# Replacements in an antibody Fv modelled against YigI

The target is the bacterial medium/long-chain acyl-CoA thioesterase YigI.

Target sequence: MIVSDADYELKVRSSFDKQNLMKTLGAQLVAVGPGTCEIELPFSSSLGQQHGFLHAGATTSIADSAAGYAAYTLTPKGSSVLTTELKINLLSPAQGERFFARAEVLKAGKTLTVVTSKVFAVQKGQEKLCAFLTASIMTVPHAETI

Starting Fv, numbered sequentially along each of its heavy and light chains: VH: QVQLQESGPGLVKPSETLSLTCTVSGGSISFGYYDWGWIRQPPGKGLEWIGSIYHDGSTYYNPSLKSRVTISVDTSKNQFSLKMNSMTAADTAVYYCARVLAYRAVRYNGGYIVIIDYWGQGTLVTVSS VL: QSALTQPPSVSGAPGQRVAISCTGSSALIGDDESVHWYQQLPRTAPKLLIYGNNKRRSGVPDRFSGSQSGTSASLVITGLQPEDEADYFCQSYDNSLDDAVFGTGTKVTVL

All structures and binding effects described here are computed, and none has been measured.

## Mutant 1

With heavy Y34->I and Y112->F, the binder may well bind far less avidly than the starting design, the first incumbent. In the incumbent, heavy Y34 (CDR-H1) rests against target S14 and hydrogen-bonds to E144, while heavy Y112 (CDR-H3) hydrogen-bonds to target D17. Both replacements remove a hydroxyl, but the mutant cannot be placed reliably, leaving their separate effects unknown.

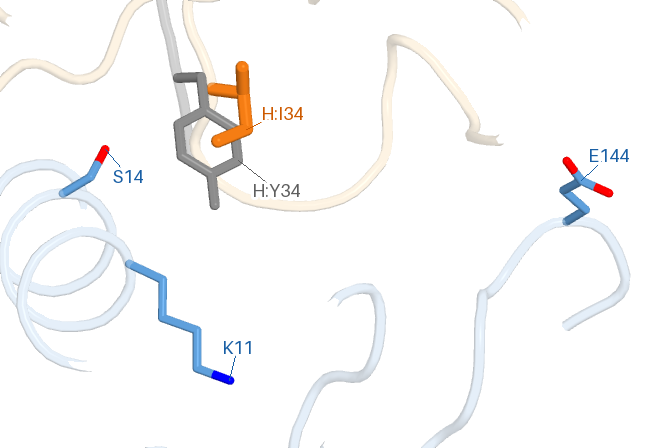
Heavy Y34->I near target K11, S14 and E144, with the old side chain gray, the new one orange and target residues blue. In every panel, a dashed line is a polar contact in that particular model; the text goes by what most predictions agree on, which may be fewer bonds.

## Mutant 2

Following heavy R104->I and R107->D, the complex is predicted to be much less stable. These CDR-H3 arginines only graze the target, heavy R104 at D17 and heavy R107 at Q28, V30 and E40. No dependable binding mode emerges. Losing positive charge near target acids may contribute.

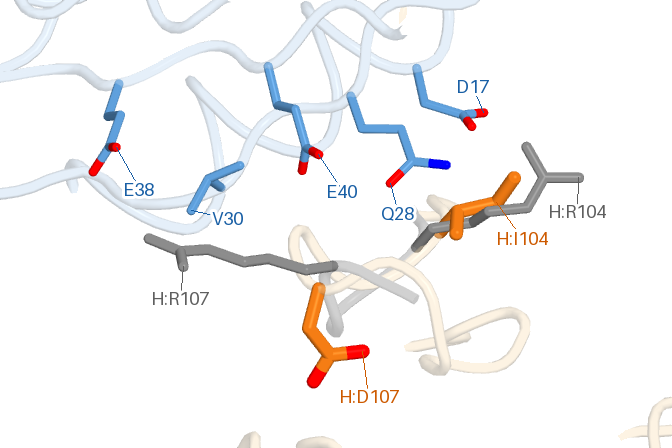
Heavy R104->I and R107->D, overlaid on the incumbent's pose, near target D17, Q28, V30 and E40.

## Mutant 3

Versus the incumbent, the heavy A102->E, A105->R mutant is probably the weaker binder. Heavy 102 brushes target S14 and D17 before and after, and heavy 105 makes no lasting contact. Heavy Y33 gains hydrogen bonds to target S15 and S80, while heavy Y112 loses its bond to D17. The new glutamate may be repelled by that aspartate.

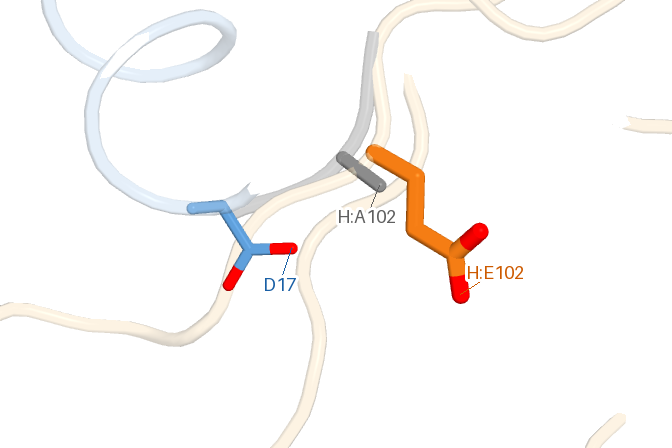
Heavy A102->E beside target D17.

## Mutant 4

With heavy F31->L and Y34->L, the binder is expected to bind far less avidly. Heavy F31 lies against target S80, A143 and E144, whereas leucine merely skims A143. Heavy L34 trades the tyrosine's contacts with target S14 and E144 for T145. Target E144 also loses its backbone bond to heavy S28 and its salt bridge to heavy R99, suggesting that one or both rings support this network.

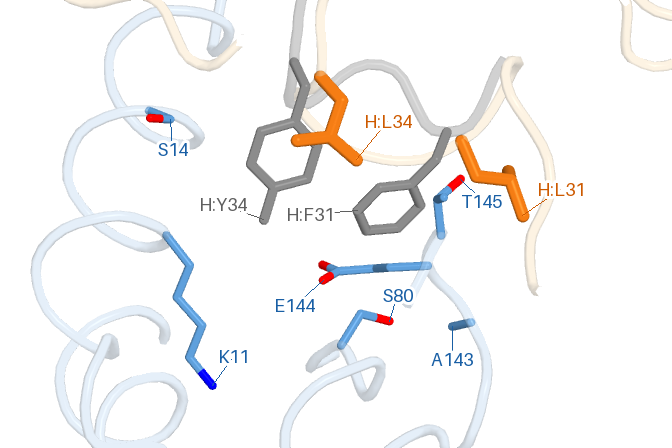
Heavy F31->L and Y34->L near target S14, S80, A143, E144 and T145.

## Mutant 5

Following heavy Y108->D and light Y51->F, the modelled complex is much less stable. Heavy Y108 lightly touches target Q28, E40 and R98, and the framework residue light Y51 rests on target L10. Phenylalanine could in principle keep that hydrophobic contact, but the mutant's orientation is too uncertain to tell.

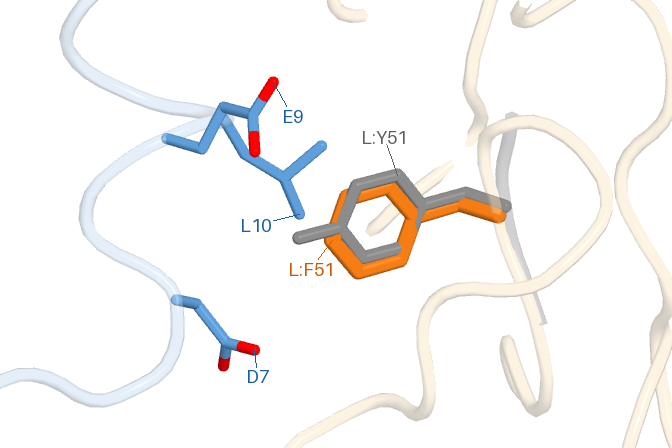
Light Y51->F, overlaid on the incumbent's pose, near target D7, E9 and L10.

## Mutant 6

Versus the incumbent, the heavy Y118->Q, light R57->N mutant is probably a far weaker binder. Heavy Y118 has only marginal contact with target K77. Light R57 (CDR-L2) also sits near that lysine, but forms a salt bridge with target D7, which neutral asparagine cannot reproduce. This loss is a plausible cause, although no reliable pose supports it.

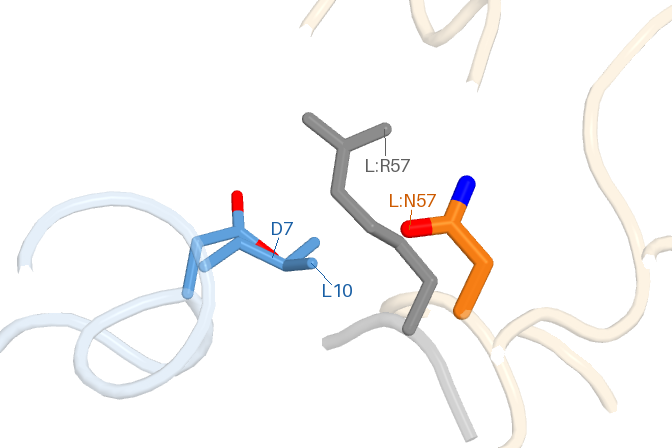
Light R57->N near target D7 and L10.

## Mutant 7

With heavy G32->A and Y108->W, the binder may well bind much less avidly. Heavy G32 grazes target K18, and heavy Y108 lies loosely by target Q28, E40 and R98. Both replacements add bulk, and alanine restricts the CDR-H1 backbone. The mutant has no well-defined placement, and such faint original contacts do not explain the result.

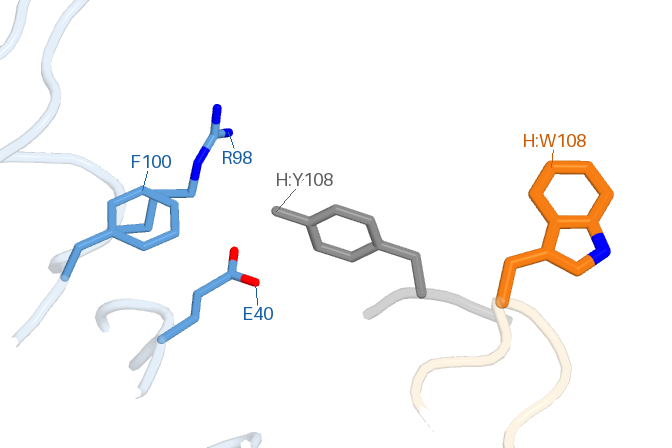
Heavy Y108->W near target E40, R98 and F100.

## Mutant 8

Following heavy Y103->F and A105->L, the predicted complex is about equally stable. Phenylalanine keeps the tyrosine's packing against target R13 and D17, suggesting that the hydroxyl is dispensable. Heavy L105 just reaches target R13, and the hydrogen bond from heavy Y112 to target D17 disappears without evident cost. The starting design remains the incumbent.

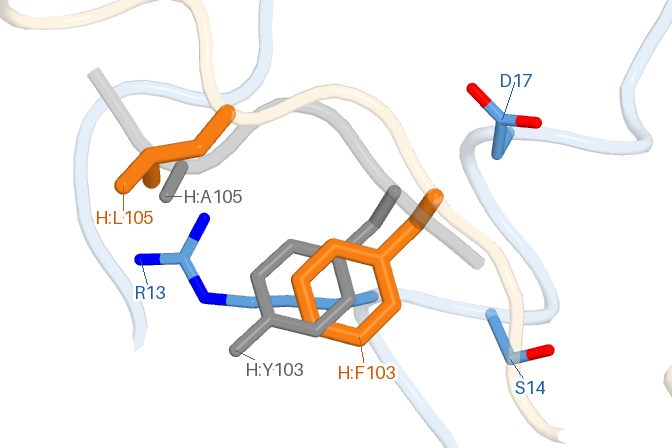
Heavy Y103->F and A105->L near target R13, S14 and D17.

## Mutant 9

Versus the incumbent, the heavy Y34->H, D35->N mutant is probably a much weaker binder. Histidine is shorter than the tyrosine that reaches target E144, and asparagine lacks the charge that pairs heavy D35 with target K18. Either could matter, but no trustworthy pose is obtained.

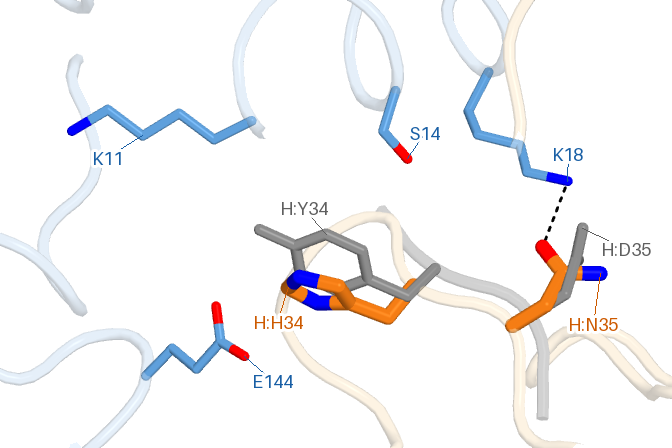
Heavy Y34->H and D35->N near target K11, S14, K18 and E144.

## Mutant 10

With heavy S28->L and A102->K, the binder is predicted to bind more avidly. Heavy L28 keeps the backbone hydrogen bond to target E144 and the contact with T145, and adds packing against I146. Heavy K102 grazes target S14, D17 and now K18, while heavy Y112 loses its bond to D17.

Added hydrophobic contact may help, as may a positive charge near target D17, where glutamate accompanied a predicted weakening. Both replacements enter the new incumbent.

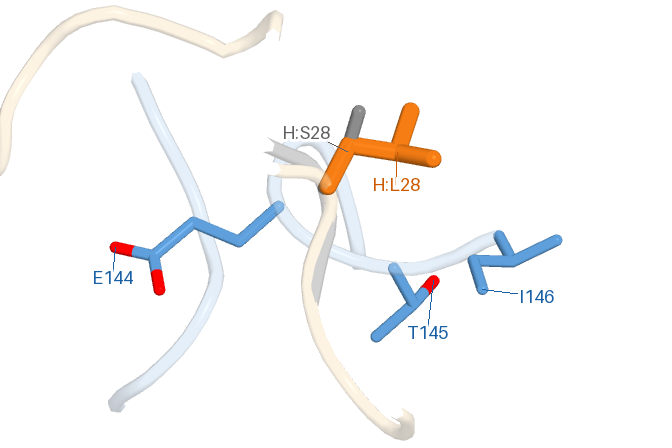
Heavy S28->L beside target E144, T145 and I146.

## Mutant 11

Following heavy L28->N and Y103->S, the computed complex is far less stable. Heavy N28 retains the leucine's contacts and adds a hydrogen bond to the backbone of target I146. Heavy S103 still touches target D17 but no longer covers R13, which now pairs with light E33. The new polar contacts apparently fail to offset losing the ring, the leucine's hydrophobicity, or both.

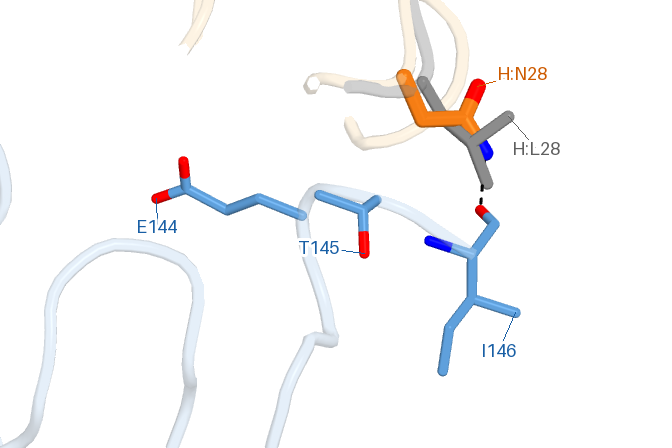
Heavy L28->N beside target E144, T145 and I146.

## Mutant 12

Versus the incumbent, the heavy V106->P, Y112->K mutant is probably the stronger binder. Where valine only brushes target R13, proline packs against both R13 and V30, and may also stiffen CDR-H3. Heavy K112 gives up the tyrosine's faint contact with target D17, which also loses packing from heavy Y103 and a backbone bond from heavy R104. The proline's fit is a plausible but unisolated cause, and both replacements are carried forward.

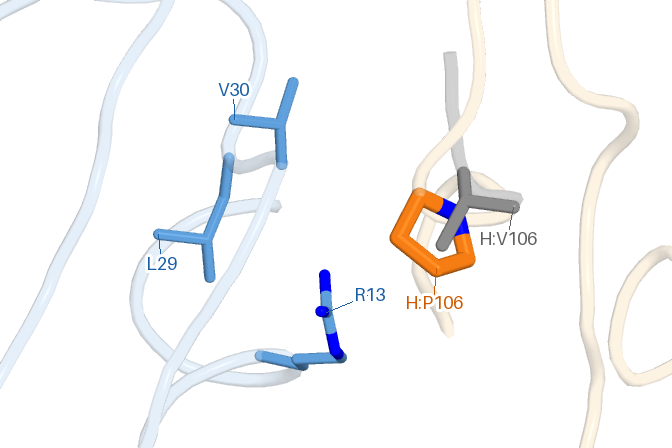
Heavy V106->P near target R13, L29 and V30.

## Mutant 13

With heavy Y103->D and Y108->D, the binder may well bind far less avidly. In the incumbent, heavy Y103 lies against target R13 and heavy Y108 skims target Q28. The mutant adopts no convincing pose. Small acids sacrifice aromatic surface, and the one at heavy 103 may also be repelled by target D17.

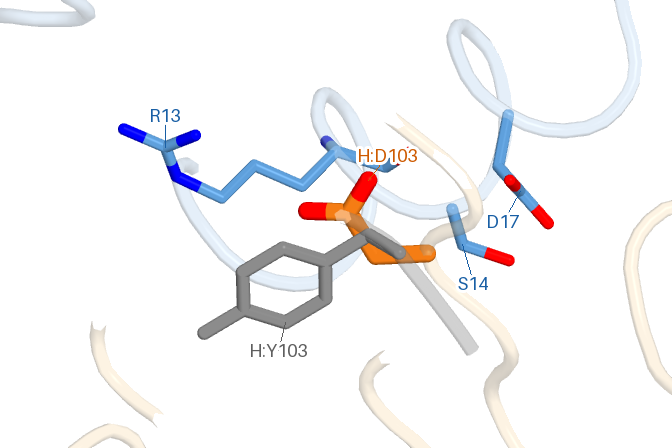
Heavy Y103->D near target R13, S14 and D17.

## Mutant 14

Following heavy L101->I and light E33->Y, the complex is predicted to be more stable. Isoleucine preserves the leucine's packing against target L10 and S14, and heavy Y103 regains contact with target D17. Light E33 (CDR-L1) sits near the like-charged target E9, whereas tyrosine makes no persistent contact. Relief of that repulsion may explain the gain, though a better isoleucine fit could too. Both replacements join the incumbent.

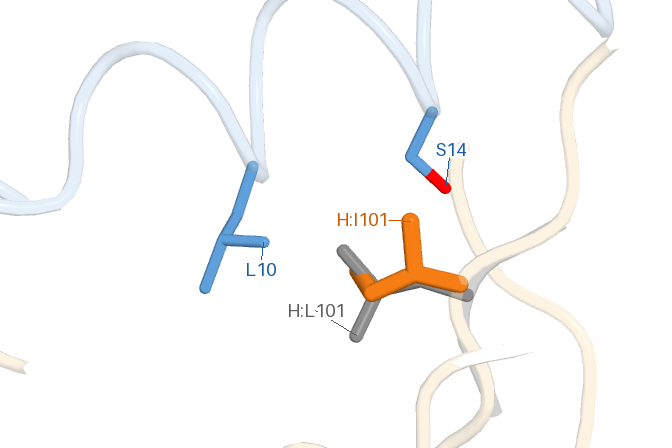
Heavy L101->I against target L10 and S14.

## Mutant 15

Versus the incumbent, the heavy G26->S, light R57->G mutant is probably the weaker binder. Heavy 26 only grazes target T145 in either form. Light G57 cannot form the arginine's salt bridge to target D7, and neighbouring light S58 loses a hydrogen bond to the same residue. Together with mutant 6, this suggests that D7 is a useful anchor.

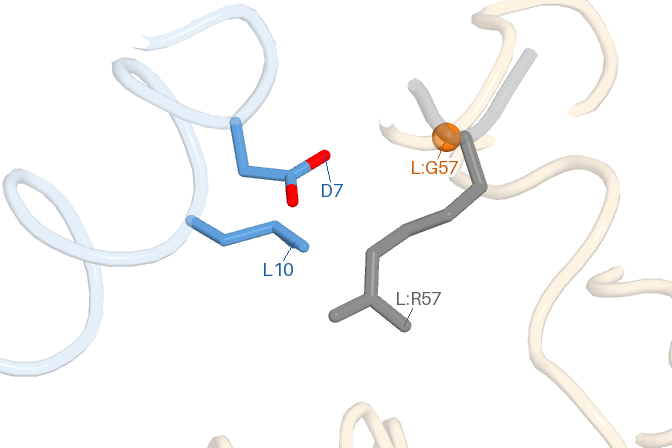
Light R57->G near target D7 and L10.

## Mutant 16

With heavy G32->W and Y54->D, the binder is expected to bind much less avidly. Heavy Y54 (CDR-H2) packs against target K18, but aspartate makes no stable contact despite its complementary charge. Target K18 instead gains backbone hydrogen bonds from heavy W32 and Y33, and packing from heavy H55.

Meanwhile heavy F31 leaves target S80, heavy Y34 leaves target S14, and heavy R99 loses its salt bridge to target E144. The tryptophan may distort CDR-H1, consistent with glycine being preferred there.

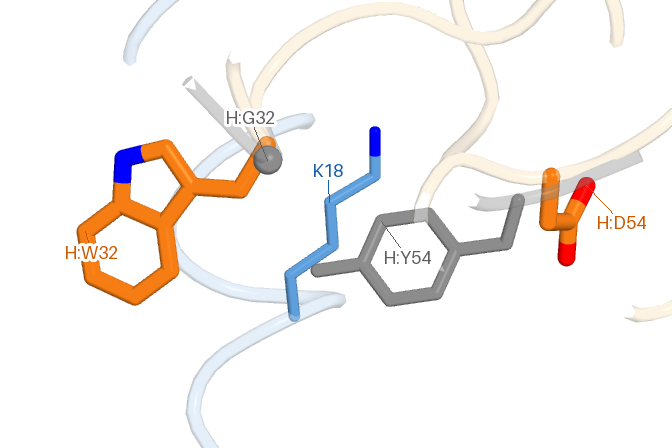
Heavy G32->W and Y54->D around target K18.

## Mutant 17

Following heavy D35->P and Y103->L, the modelled complex is far less stable. Leucine still packs against target R13 and D17 and adds S14, while heavy R104 gains a salt bridge to D17. Proline, however, abolishes the salt bridge to target K18. Heavy L28 and Y33 lose their backbone bonds to target E144 and S14, and heavy F31 loses target S80 while gaining H142, suggesting that CDR-H1 is displaced.

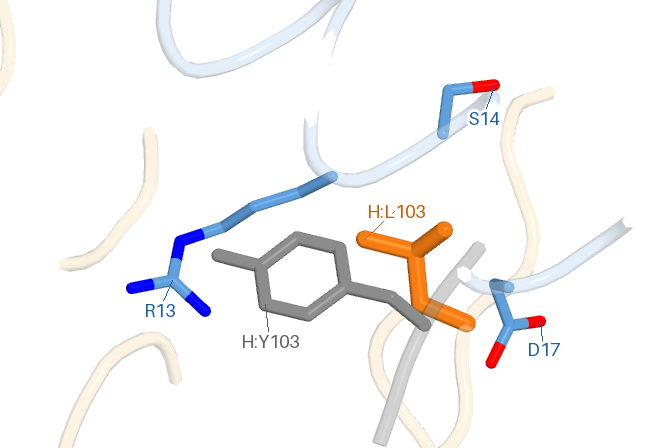
Heavy Y103->L near target R13, S14 and D17.

## Final design and what the target favors

The best design is mutant 14, which carries heavy S28->L, L101->I, A102->K, V106->P and Y112->K, with light E33->Y. It has a confidently modelled interface and is predicted to bind far more strongly than the start.

Final Fv: VH: QVQLQESGPGLVKPSETLSLTCTVSGGLISFGYYDWGWIRQPPGKGLEWIGSIYHDGSTYYNPSLKSRVTISVDTSKNQFSLKMNSMTAADTAVYYCARVIKYRAPRYNGGKIVIIDYWGQGTLVTVSS VL: QSALTQPPSVSGAPGQRVAISCTGSSALIGDDYSVHWYQQLPRTAPKLLIYGNNKRRSGVPDRFSGSQSGTSASLVITGLQPEDEADYFCQSYDNSLDDAVFGTGTKVTVL

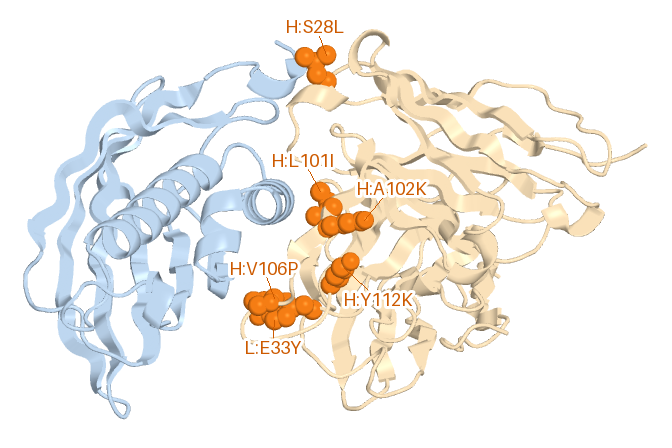
The whole final complex, with the target pale blue, the binder pale orange and side chains that differ from the start as orange spheres.

Because every mutant pairs two replacements, preferences at single positions are inferences. The predictions favor keeping aromatic rings at heavy F31, Y33, Y34 and Y54, spanning target S14, S15, K18, Y72, S80 and E144, and tyrosine or phenylalanine at heavy 103 against target R13. They also favor complementary charges: heavy D35 with target K18, heavy R99 with target E144, light K55 with target E9, and light R57 with target D7.

Around these, the models favor nonpolar packing from heavy L28 on target I146, heavy P106 on target R13 and V30, and heavy I101 and light Y51 on target L10. The hydrogen bond from heavy 112 appears dispensable. They disfavor acids near target E9 or D17, non-aromatic residues at heavy 103, and changes at heavy G32, Y34, D35 or Y108.